# Editing a minibinder against translation initiation factor IF-3

The starting design was a 63-residue, three-helix minibinder modelled against translation initiation factor IF-3 from Bdellovibrionales. Every structure and binding outcome described here came from computation rather than measurement.

Target sequence: MNERIKAPEIRVIGSDGKMLGILSPREALAIAENEGLDLVEVAPEAKPPTCKILDYGKYLYEQKKKAQESKKKQVQVQIKEIQVRPRTDQHDIDTKLRKSRKFLLDGDKVRLNMRFRGREMAHKEVGRKLLMGMVKDLEDIAVVEIEPKMEGQHLFLIMVGDKKKIDYYKKAQAENQSSDTSADASTGASAE

Starting design: PDPYFYALENEFFDVVDRYGEVNKEVYDRYYDEAIDRFYDKYGDIDVDPYFERFKELKFILLQ

Structure prediction before any mutation:
Amino acid sequence: MNERIKAPEIRVIGSDGKMLGILSPREALAIAENEGLDLVEVAPEAKPPTCKILDYGKYLYEQKKKAQESKKKQVQVQIKEIQVRPRTDQHDIDTKLRKSRKFLLDGDKVRLNMRFRGREMAHKEVGRKLLMGMVKDLEDIAVVEIEPKMEGQHLFLIMVGDKKKIDYYKKAQAENQSSDTSADASTGASAE
Amino acid sequence: PDPYFYALENEFFDVVDRYGEVNKEVYDRYYDEAIDRFYDKYGDIDVDPYFERFKELKFILLQ
């Protein structure tokens, strides 16, 4: 931040979002000081490092405000996004399914989002099949709320947990765990 | 540190360089273009783990 920036050259984004180009830290600081603002490293590992001119005090205030609003929204259903590629291998698909399942069981909605690149547009049906396979895997606890649709280069759908299916899933899971303990208490197993 | 995250980040700022500005109207489009550039260079790298970090980047860049 400000004078602590040591790189000989930095990419500088102005307070208005315009690219000011590659500058020395001294040149960038002079611009920031002339506007009464701060020079902040937003991507220190970029080549060259990228900095933005902004009001750091305002940024901290807005960050605290955003955190307070996120805490307030904890009582509301959230939509969690899962990004999928048309050629995602099965291991990565299984990982994304585990995340999706956890979100759905926690009461959140899941947006499965698939982005097609230009040459991948020739393979849209393969990607669509991959998404529908994921939907089928999750149907034991969820239903499709928004059917698959294209928005630009994105194919997406939204799933929501189904209370009936989740209740059944949780009872089945509890019975599997109870089978180890129900050897001690045999009566009423099917009623619990 | 994840070198593929930094590679995607570099592609994003190269896109910003090309168009000369970044604001809330164009950020998502520039991110999409950066992903295309990243995939062209690195192939089948899953960028899903980087999605939240780019939301944080969006927040600070649009201040």

Helix 1 of the binder placed Phe13 among target Arg11, Ile13, Ala43 and Thr50, and the following loop formed backbone hydrogen bonds with target Gly17 and Met19. Aspartates in helix 2 and the next loop paired with target Arg85, Lys96, Arg115 and Arg117. Helix 3 ran past target Glu81 and Gln83, then laid its Phe59, Ile60 and Leu61 across a surface that included target Val42, Leu54 and Tyr59. This design served as the first running best.

## 1. Mutant D40Q/L61H

D40Q/L61H was predicted to bind far worse than the starting design and was discarded. Binder Asp40 had formed a salt bridge with target Arg117, while binder Leu61 had rested on target Val42 and hydrogen-bonded through its backbone to target Lys52. The mutant could not be placed reliably, so its contacts were unknown. Either the lost charge or a polar ring at a hydrophobic contact could have been responsible.

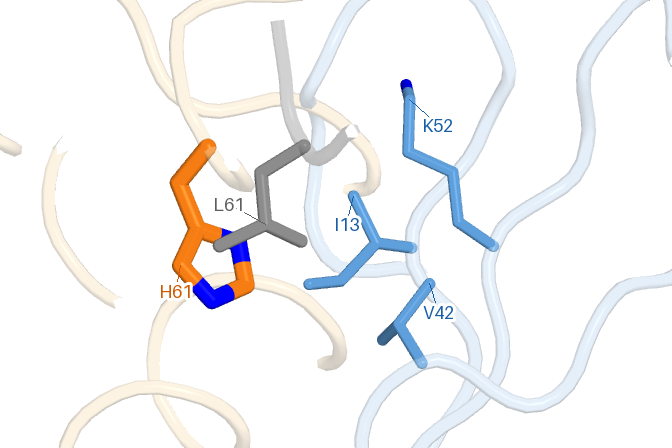
L61H is overlaid on the earlier pose, with the old side chain gray, the new one orange, and target Ile13, Val42 and Lys52 blue. Throughout, dashed lines are the polar contacts of just the one model drawn; the text counts only contacts that most of the models share.

## 2. Mutant F13Q/V22Y/D32Y

Together, F13Q/V22Y/D32Y were predicted to be strongly deleterious, and no dependable arrangement emerged. The edits removed the ring of binder Phe13, enlarged binder Val22 beside target Ile13, and replaced the aspartate that had engaged target Arg115 and His154. With packing and charge altered at once, the cause remained open.

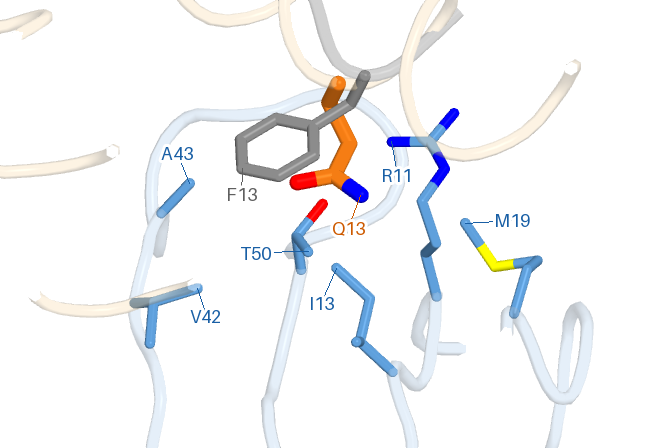
F13Q is superimposed on the earlier pose among target Arg11, Ile13, Ala43 and Thr50.

## 3. Mutant F13T/Y39N/I60L

The F13T/Y39N/I60L mutant was predicted to bind much worse, with its position on the target uncertain. Binder Tyr39 had lain against target Arg85 and Arg117, and binder Ile60 against target Val42, Leu54 and Tyr59. Small polar side chains probably could not cover the surfaces vacated by binder Phe13 and Tyr39, though the different branching of leucine might also have mattered.

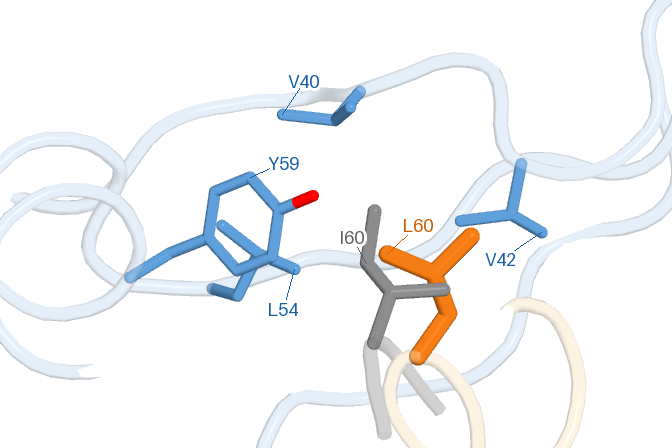
I60L appears on the earlier pose beside target Val40, Val42, Leu54 and Tyr59.

## 4. Mutant N10M/L61N

N10M/L61N was predicted to be very harmful, leaving the starting design as the running best. Binder Asn10 had touched target Ala46 and hydrogen-bonded to the backbone of target Lys47, a role poorly suited to methionine. Asparagine at binder position 61 offered less hydrophobic surface to target Val42. Both explanations were inferences, since the mutant gave no trustworthy complex.

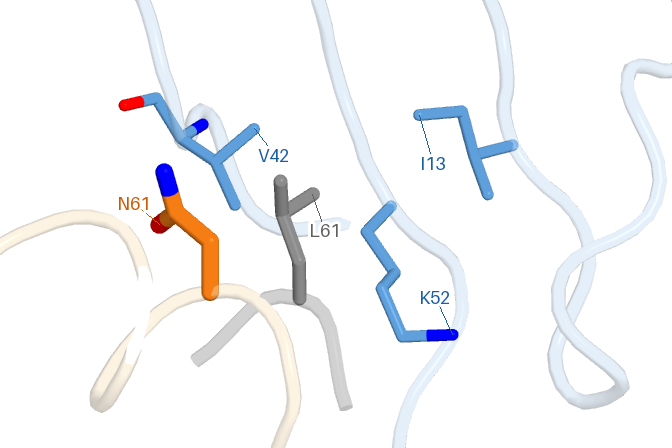
L61N is laid over the earlier pose near target Ile13, Val42 and Lys52.

## 5. Mutant E9L/D17S

With E9L/D17S, both in helix 1, the design was predicted to bind better and became the running best. Binder Glu9 had contacted target Ala43, whereas Leu9 also reached target Glu45. Leucine plausibly suited the alanine methyl group and the glutamate's carbon chain, while removing a negative charge near an acidic residue.

Binder Ser17 gave up the aspartate's salt bridge with target Arg11, merely grazing that residue and target Met19. Elsewhere, binder Arg53 paired with target Glu45, binder Leu61 lost its bond to target Lys52, and binder Gln63 left target Leu54. Both edits were carried forward, their separate effects unresolved.

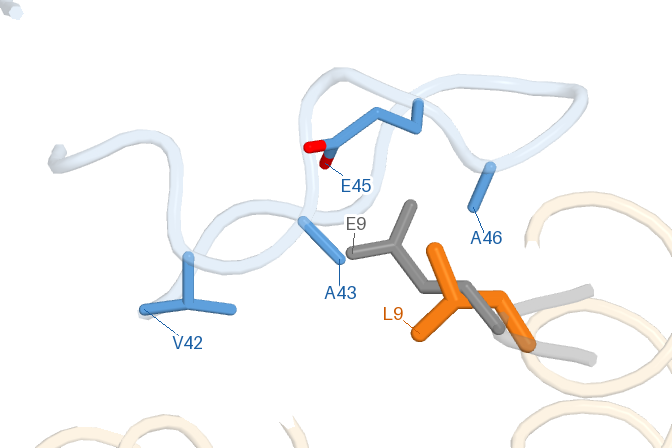
E9L is shown with target Val42, Ala43, Glu45 and Ala46.

## 6. Mutant D48Y/L61E

The helix 3 pair D48Y/L61E was predicted to be severely deleterious and was dropped. Binder Asp48 had formed a salt bridge with target Lys96 and a hydrogen bond to the backbone of target Gln83. Binder Leu61 by now lay against target Ile13. No reliable placement was found, but removing charge from a polar site and adding it at a hydrophobic one were both plausible costs.

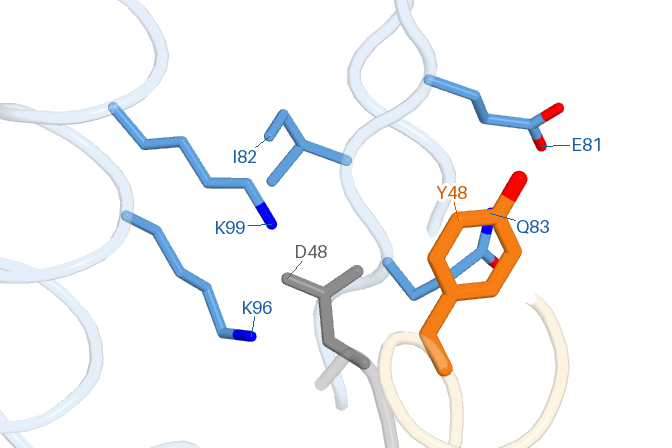
D48Y is overlaid on the earlier pose beside target Glu81, Gln83, Lys96 and Lys99.

## 7. Mutant F5Y/Y6Q/V26T

F5Y/Y6Q/V26T was predicted to be beneficial, and all three edits entered the running best. Binder Tyr6 had simply leaned on target Glu45, but Gln6 hydrogen-bonded to its backbone, something a flexible amide is well equipped to do. Binder Tyr5 kept the phenylalanine's contact with that same glutamate, and binder position 26 had no persistent target contact before or after. Binder Leu61 also regained its backbone bond to target Lys52. The glutamine offered the clearest explanation, although it was not tested alone.

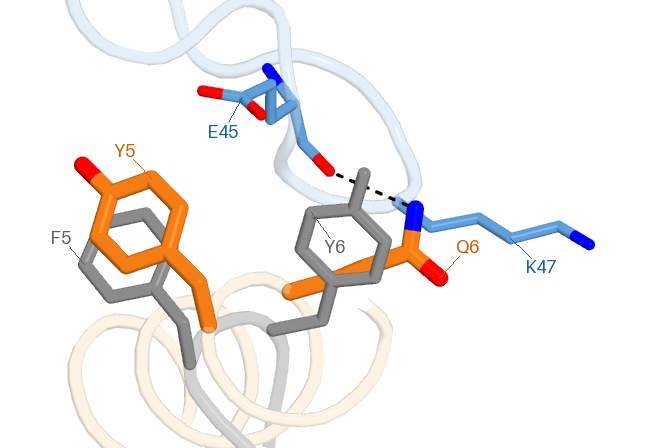
Y6Q and F5Y are drawn beside target Glu45 and Lys47.

## 8. Mutant Q6Y/L9E

Restoring two starting residues through Q6Y/L9E was predicted to be harmful. Binder Tyr6 touched target Glu45 without the backbone hydrogen bond, and binder Glu9 kept only Ala43 of the leucine's target partners Ala43, Glu45 and Ala46. Binder Tyr5 and Arg53 also lost target Glu45, and binder Asn10 lost its bond to target Lys47. Although binder Ile60 gained contact with target Leu54, the pattern suggested that Gln6 and Leu9 helped seat helix 1, and both stayed.

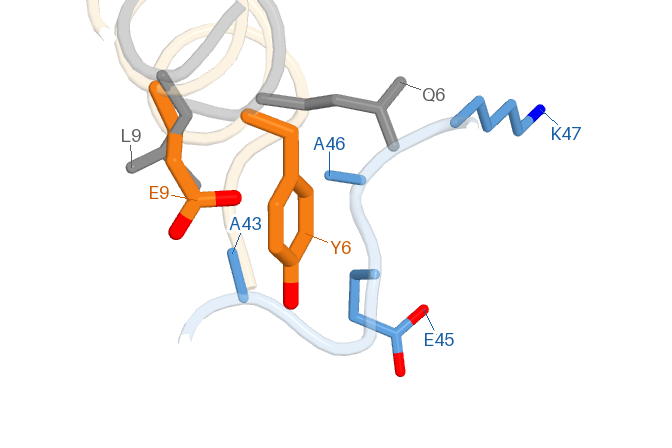
L9E and Q6Y appear with target Ala43, Glu45, Ala46 and Lys47.

## 9. Mutant V22Y/D36W

V22Y/D36W was predicted to be roughly neutral and was not adopted. Binder Tyr22 preserved the contact with target Ile13 and the backbone bond to target Gly17. Binder Trp36 exchanged salt bridges with target Arg115 and Arg117 for packing against those arginines and target Phe116, so its broad ring may have compensated for the missing charge. Tolerance of V22Y here pointed toward F13Q or D32Y as the trouble in mutant 2.

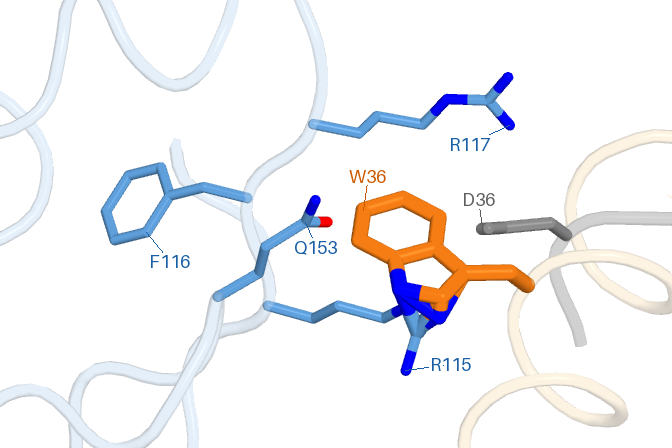
D36W is shown among target Arg115, Phe116, Arg117 and Gln153.

## 10. Mutant D40Q/L57F/F59D

The combination D40Q/L57F/F59D was predicted to be essentially harmless, and the running best stood. Binder Gln40 lost the salt bridge to target Arg117, and binder Phe57 only brushed target Val42, where leucine had packed. Binder Asp59 abandoned the phenylalanine's contacts with target Tyr59, Glu62, Gln63 and Lys66. Binder Ile60 picked up target Leu54, but the contacts did not explain why so much loss cost so little. The result made L61H the likelier cause in mutant 1.

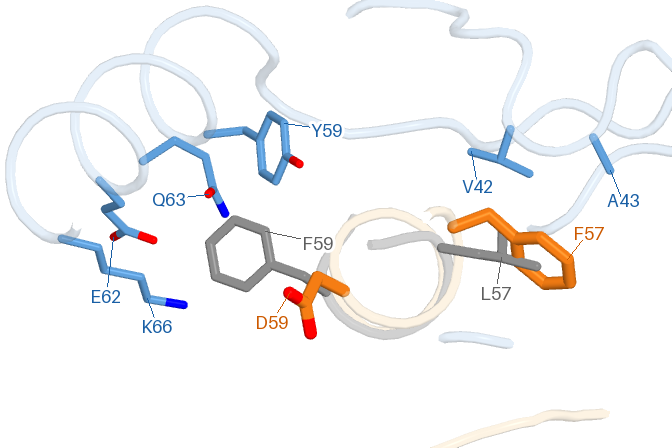
F59D and L57F are drawn with target Val42, Tyr59, Glu62, Gln63 and Lys66.

## 11. Mutant D44E/F51K

The D44E/F51K mutant was predicted to bind better and took over as the running best. In the loop before helix 3, binder Asp44 had scarcely reached target Arg85. Glu44, longer by one methylene, formed salt bridges with target Arg85 and Arg117, despite approaching the like charge of target Glu120.

Binder Lys51 replaced aromatic packing on target Glu81 and Gln83 with a hydrogen bond to the Glu81 backbone. Together, the new polar contacts apparently outweighed the loss of salt bridges from binder Asp48 to target Lys99 and from binder Arg53 to target Glu45.

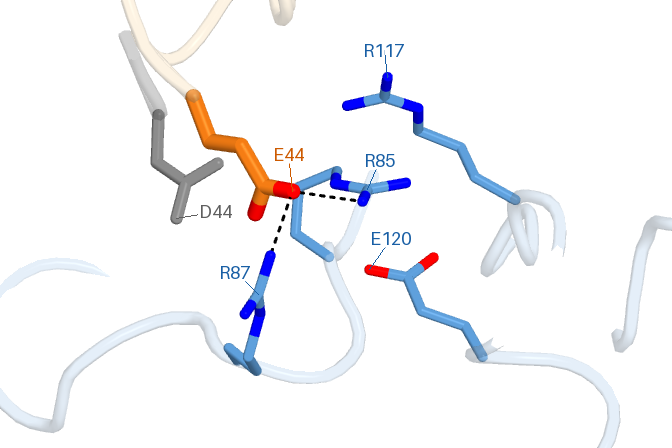
D44E appears beside target Arg85, Arg87, Arg117 and Glu120.

## 12. Mutant Q6Y/L9E

Applied to the new running best, Q6Y/L9E was again predicted to be deleterious and was set aside. Binder Tyr6 lacked the bond to the target Glu45 backbone, and binder Glu9 touched only target Ala43. Binder Tyr5 and Asn10 lost their contacts with target Glu45 and Lys47, respectively. Because the salt bridge from binder Arg53 was already absent, the repeated penalty pointed more firmly to the local fit of helix 1.

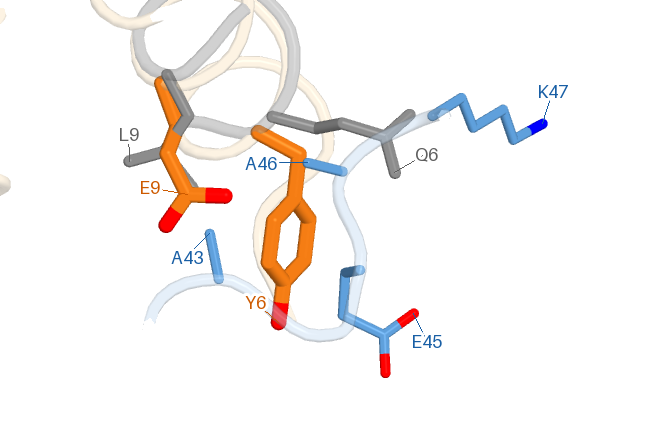
L9E and Q6Y are shown against target Ala43, Glu45, Ala46 and Lys47.

## 13. Mutant S17D/E44D/K51F

After the reversions S17D/E44D/K51F, the design was predicted to bind worse. Binder Asp17 recovered its salt bridge with target Arg11, and binder Phe51 traded the hydrogen bond for its former packing on target Glu81 and Gln83. Binder Asp44 paired with target Arg85 but no longer with Arg117. The restored Arg11 bridge evidently did not make up for undoing mutant 11, and none of the reversions was kept.

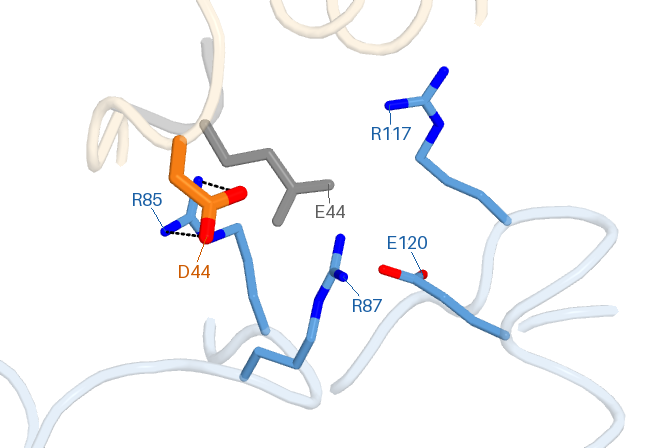
E44D is drawn with target Arg85, Arg87, Arg117 and Glu120.

## 14. Mutant F13R/D40S

F13R/D40S was predicted to be highly harmful and produced no credible binding geometry. Serine could not keep the salt bridge from binder Asp40 to target Arg117, but mutant 10 had tolerated that loss. Suspicion therefore fell on binder Arg13, which would have brought positive charge into a largely hydrophobic site next to target Arg11.

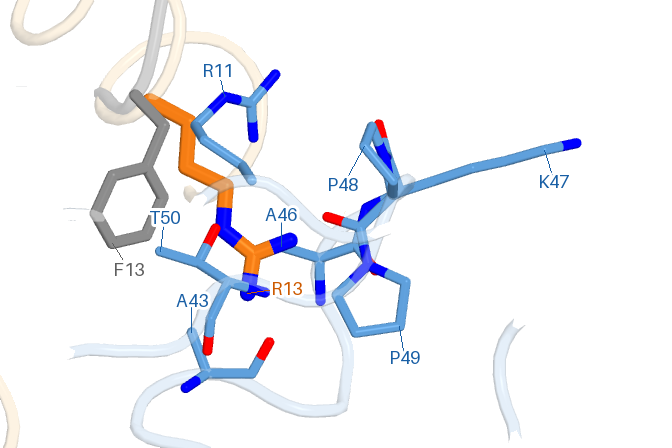
F13R is superimposed on the earlier pose near target Arg11, Ala43, Ala46 and Thr50.

## 15. Mutant F13Y/D36Y/Q63V

F13Y/D36Y/Q63V was predicted to bind far worse than the running best. Binder Tyr13 retained the phenylalanine's partners, and binder Val63 added target Lys58 to the existing contact with target Tyr59. However, binder Tyr36 made no lasting contact where aspartate had held target Arg115 and Arg117. Salt bridges also vanished between binder Asp14 and target Arg11, and between binder Asp32 and target Arg115. Loosening of helix 2 could have explained the result as readily as the added hydroxyl at binder position 13.

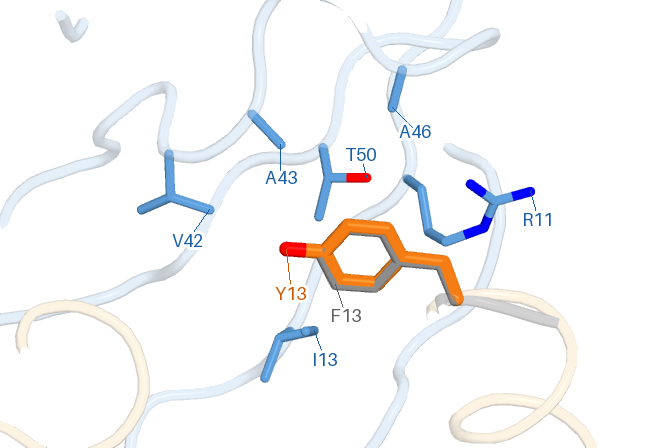
F13Y is shown among target Arg11, Ile13, Ala43 and Thr50, with the old binder laid onto the new pose.

## 16. Mutant Y5R/F13D

The helix 1 edits Y5R/F13D were predicted to be strongly deleterious and were rejected. Binder Tyr5 had rested on target Glu45, and binder Phe13 on target Arg11, Ile13, Ala43 and Thr50. The mutant's placement was too uncertain to read. A short, charged aspartate probably could not replace the ring's packing even with target Arg11 nearby, although Y5R may have contributed.

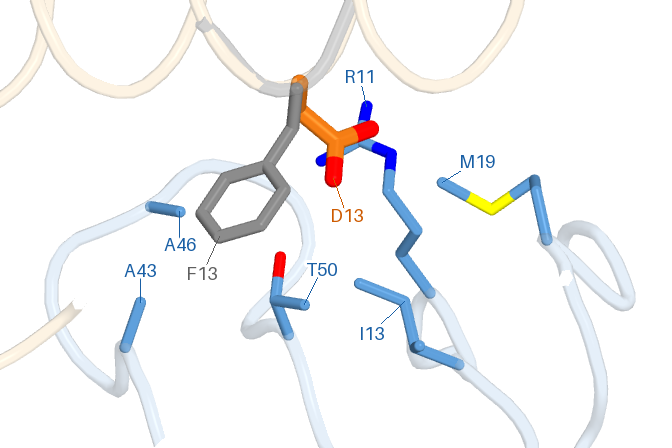
F13D is overlaid on the earlier pose beside target Arg11, Ile13, Ala43 and Thr50.

## The final design and what the target favored

Mutant 11 was the overall best, carrying F5Y/Y6Q/E9L/D17S/V26T/D44E/F51K. It was predicted to bind far better than the starting design, with a confidently modelled interface.

Final design: PDPYYQALLNEFFDVVSRYGEVNKETYDRYYDEAIDRFYDKYGEIDVDPYKERFKELKFILLQ

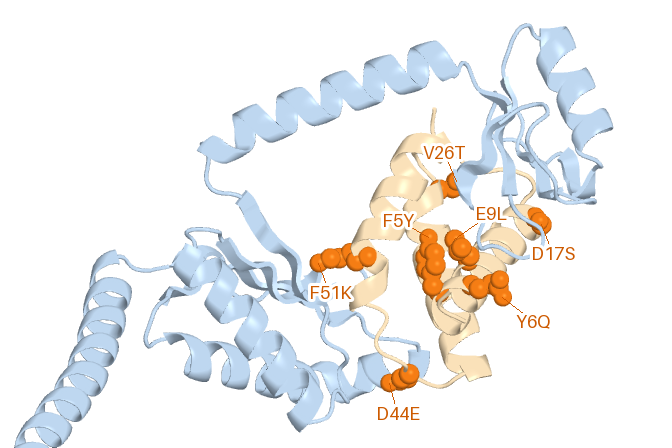
The final complex shows the target in pale blue and the binder in pale orange, with side chains that differ from the start as orange spheres.

The predictions favored hydrophobic anchors around target Ile13, Val42 and Ala43, particularly binder Phe13 and Leu61, with binder Ile60 packed nearby. Every mutant that replaced Phe13 or Leu61 was predicted to bind far worse, although each carried other edits. Along target Ala43 to Lys47, the preferred binder combination was a hydrogen-bonding Gln6 and a nonpolar Leu9, alongside the retained Asn10.

Opposite target Arg85, Lys96, Arg115 and Arg117, the favored binder face was acidic, including Asp32, Asp36, Glu44 and Asp48. The longer Glu44 was preferred together with Lys51, which reached the backbone of target Glu81. Binder positions 22, 40, 57 and 59 appeared more permissive, and position 36 accepted a tryptophan that stayed against the arginines. The predictions argued against polar or charged replacements for the anchors, against returning to Tyr6 with Glu9, and against combinations that drew helix 2 away from the target's basic patch.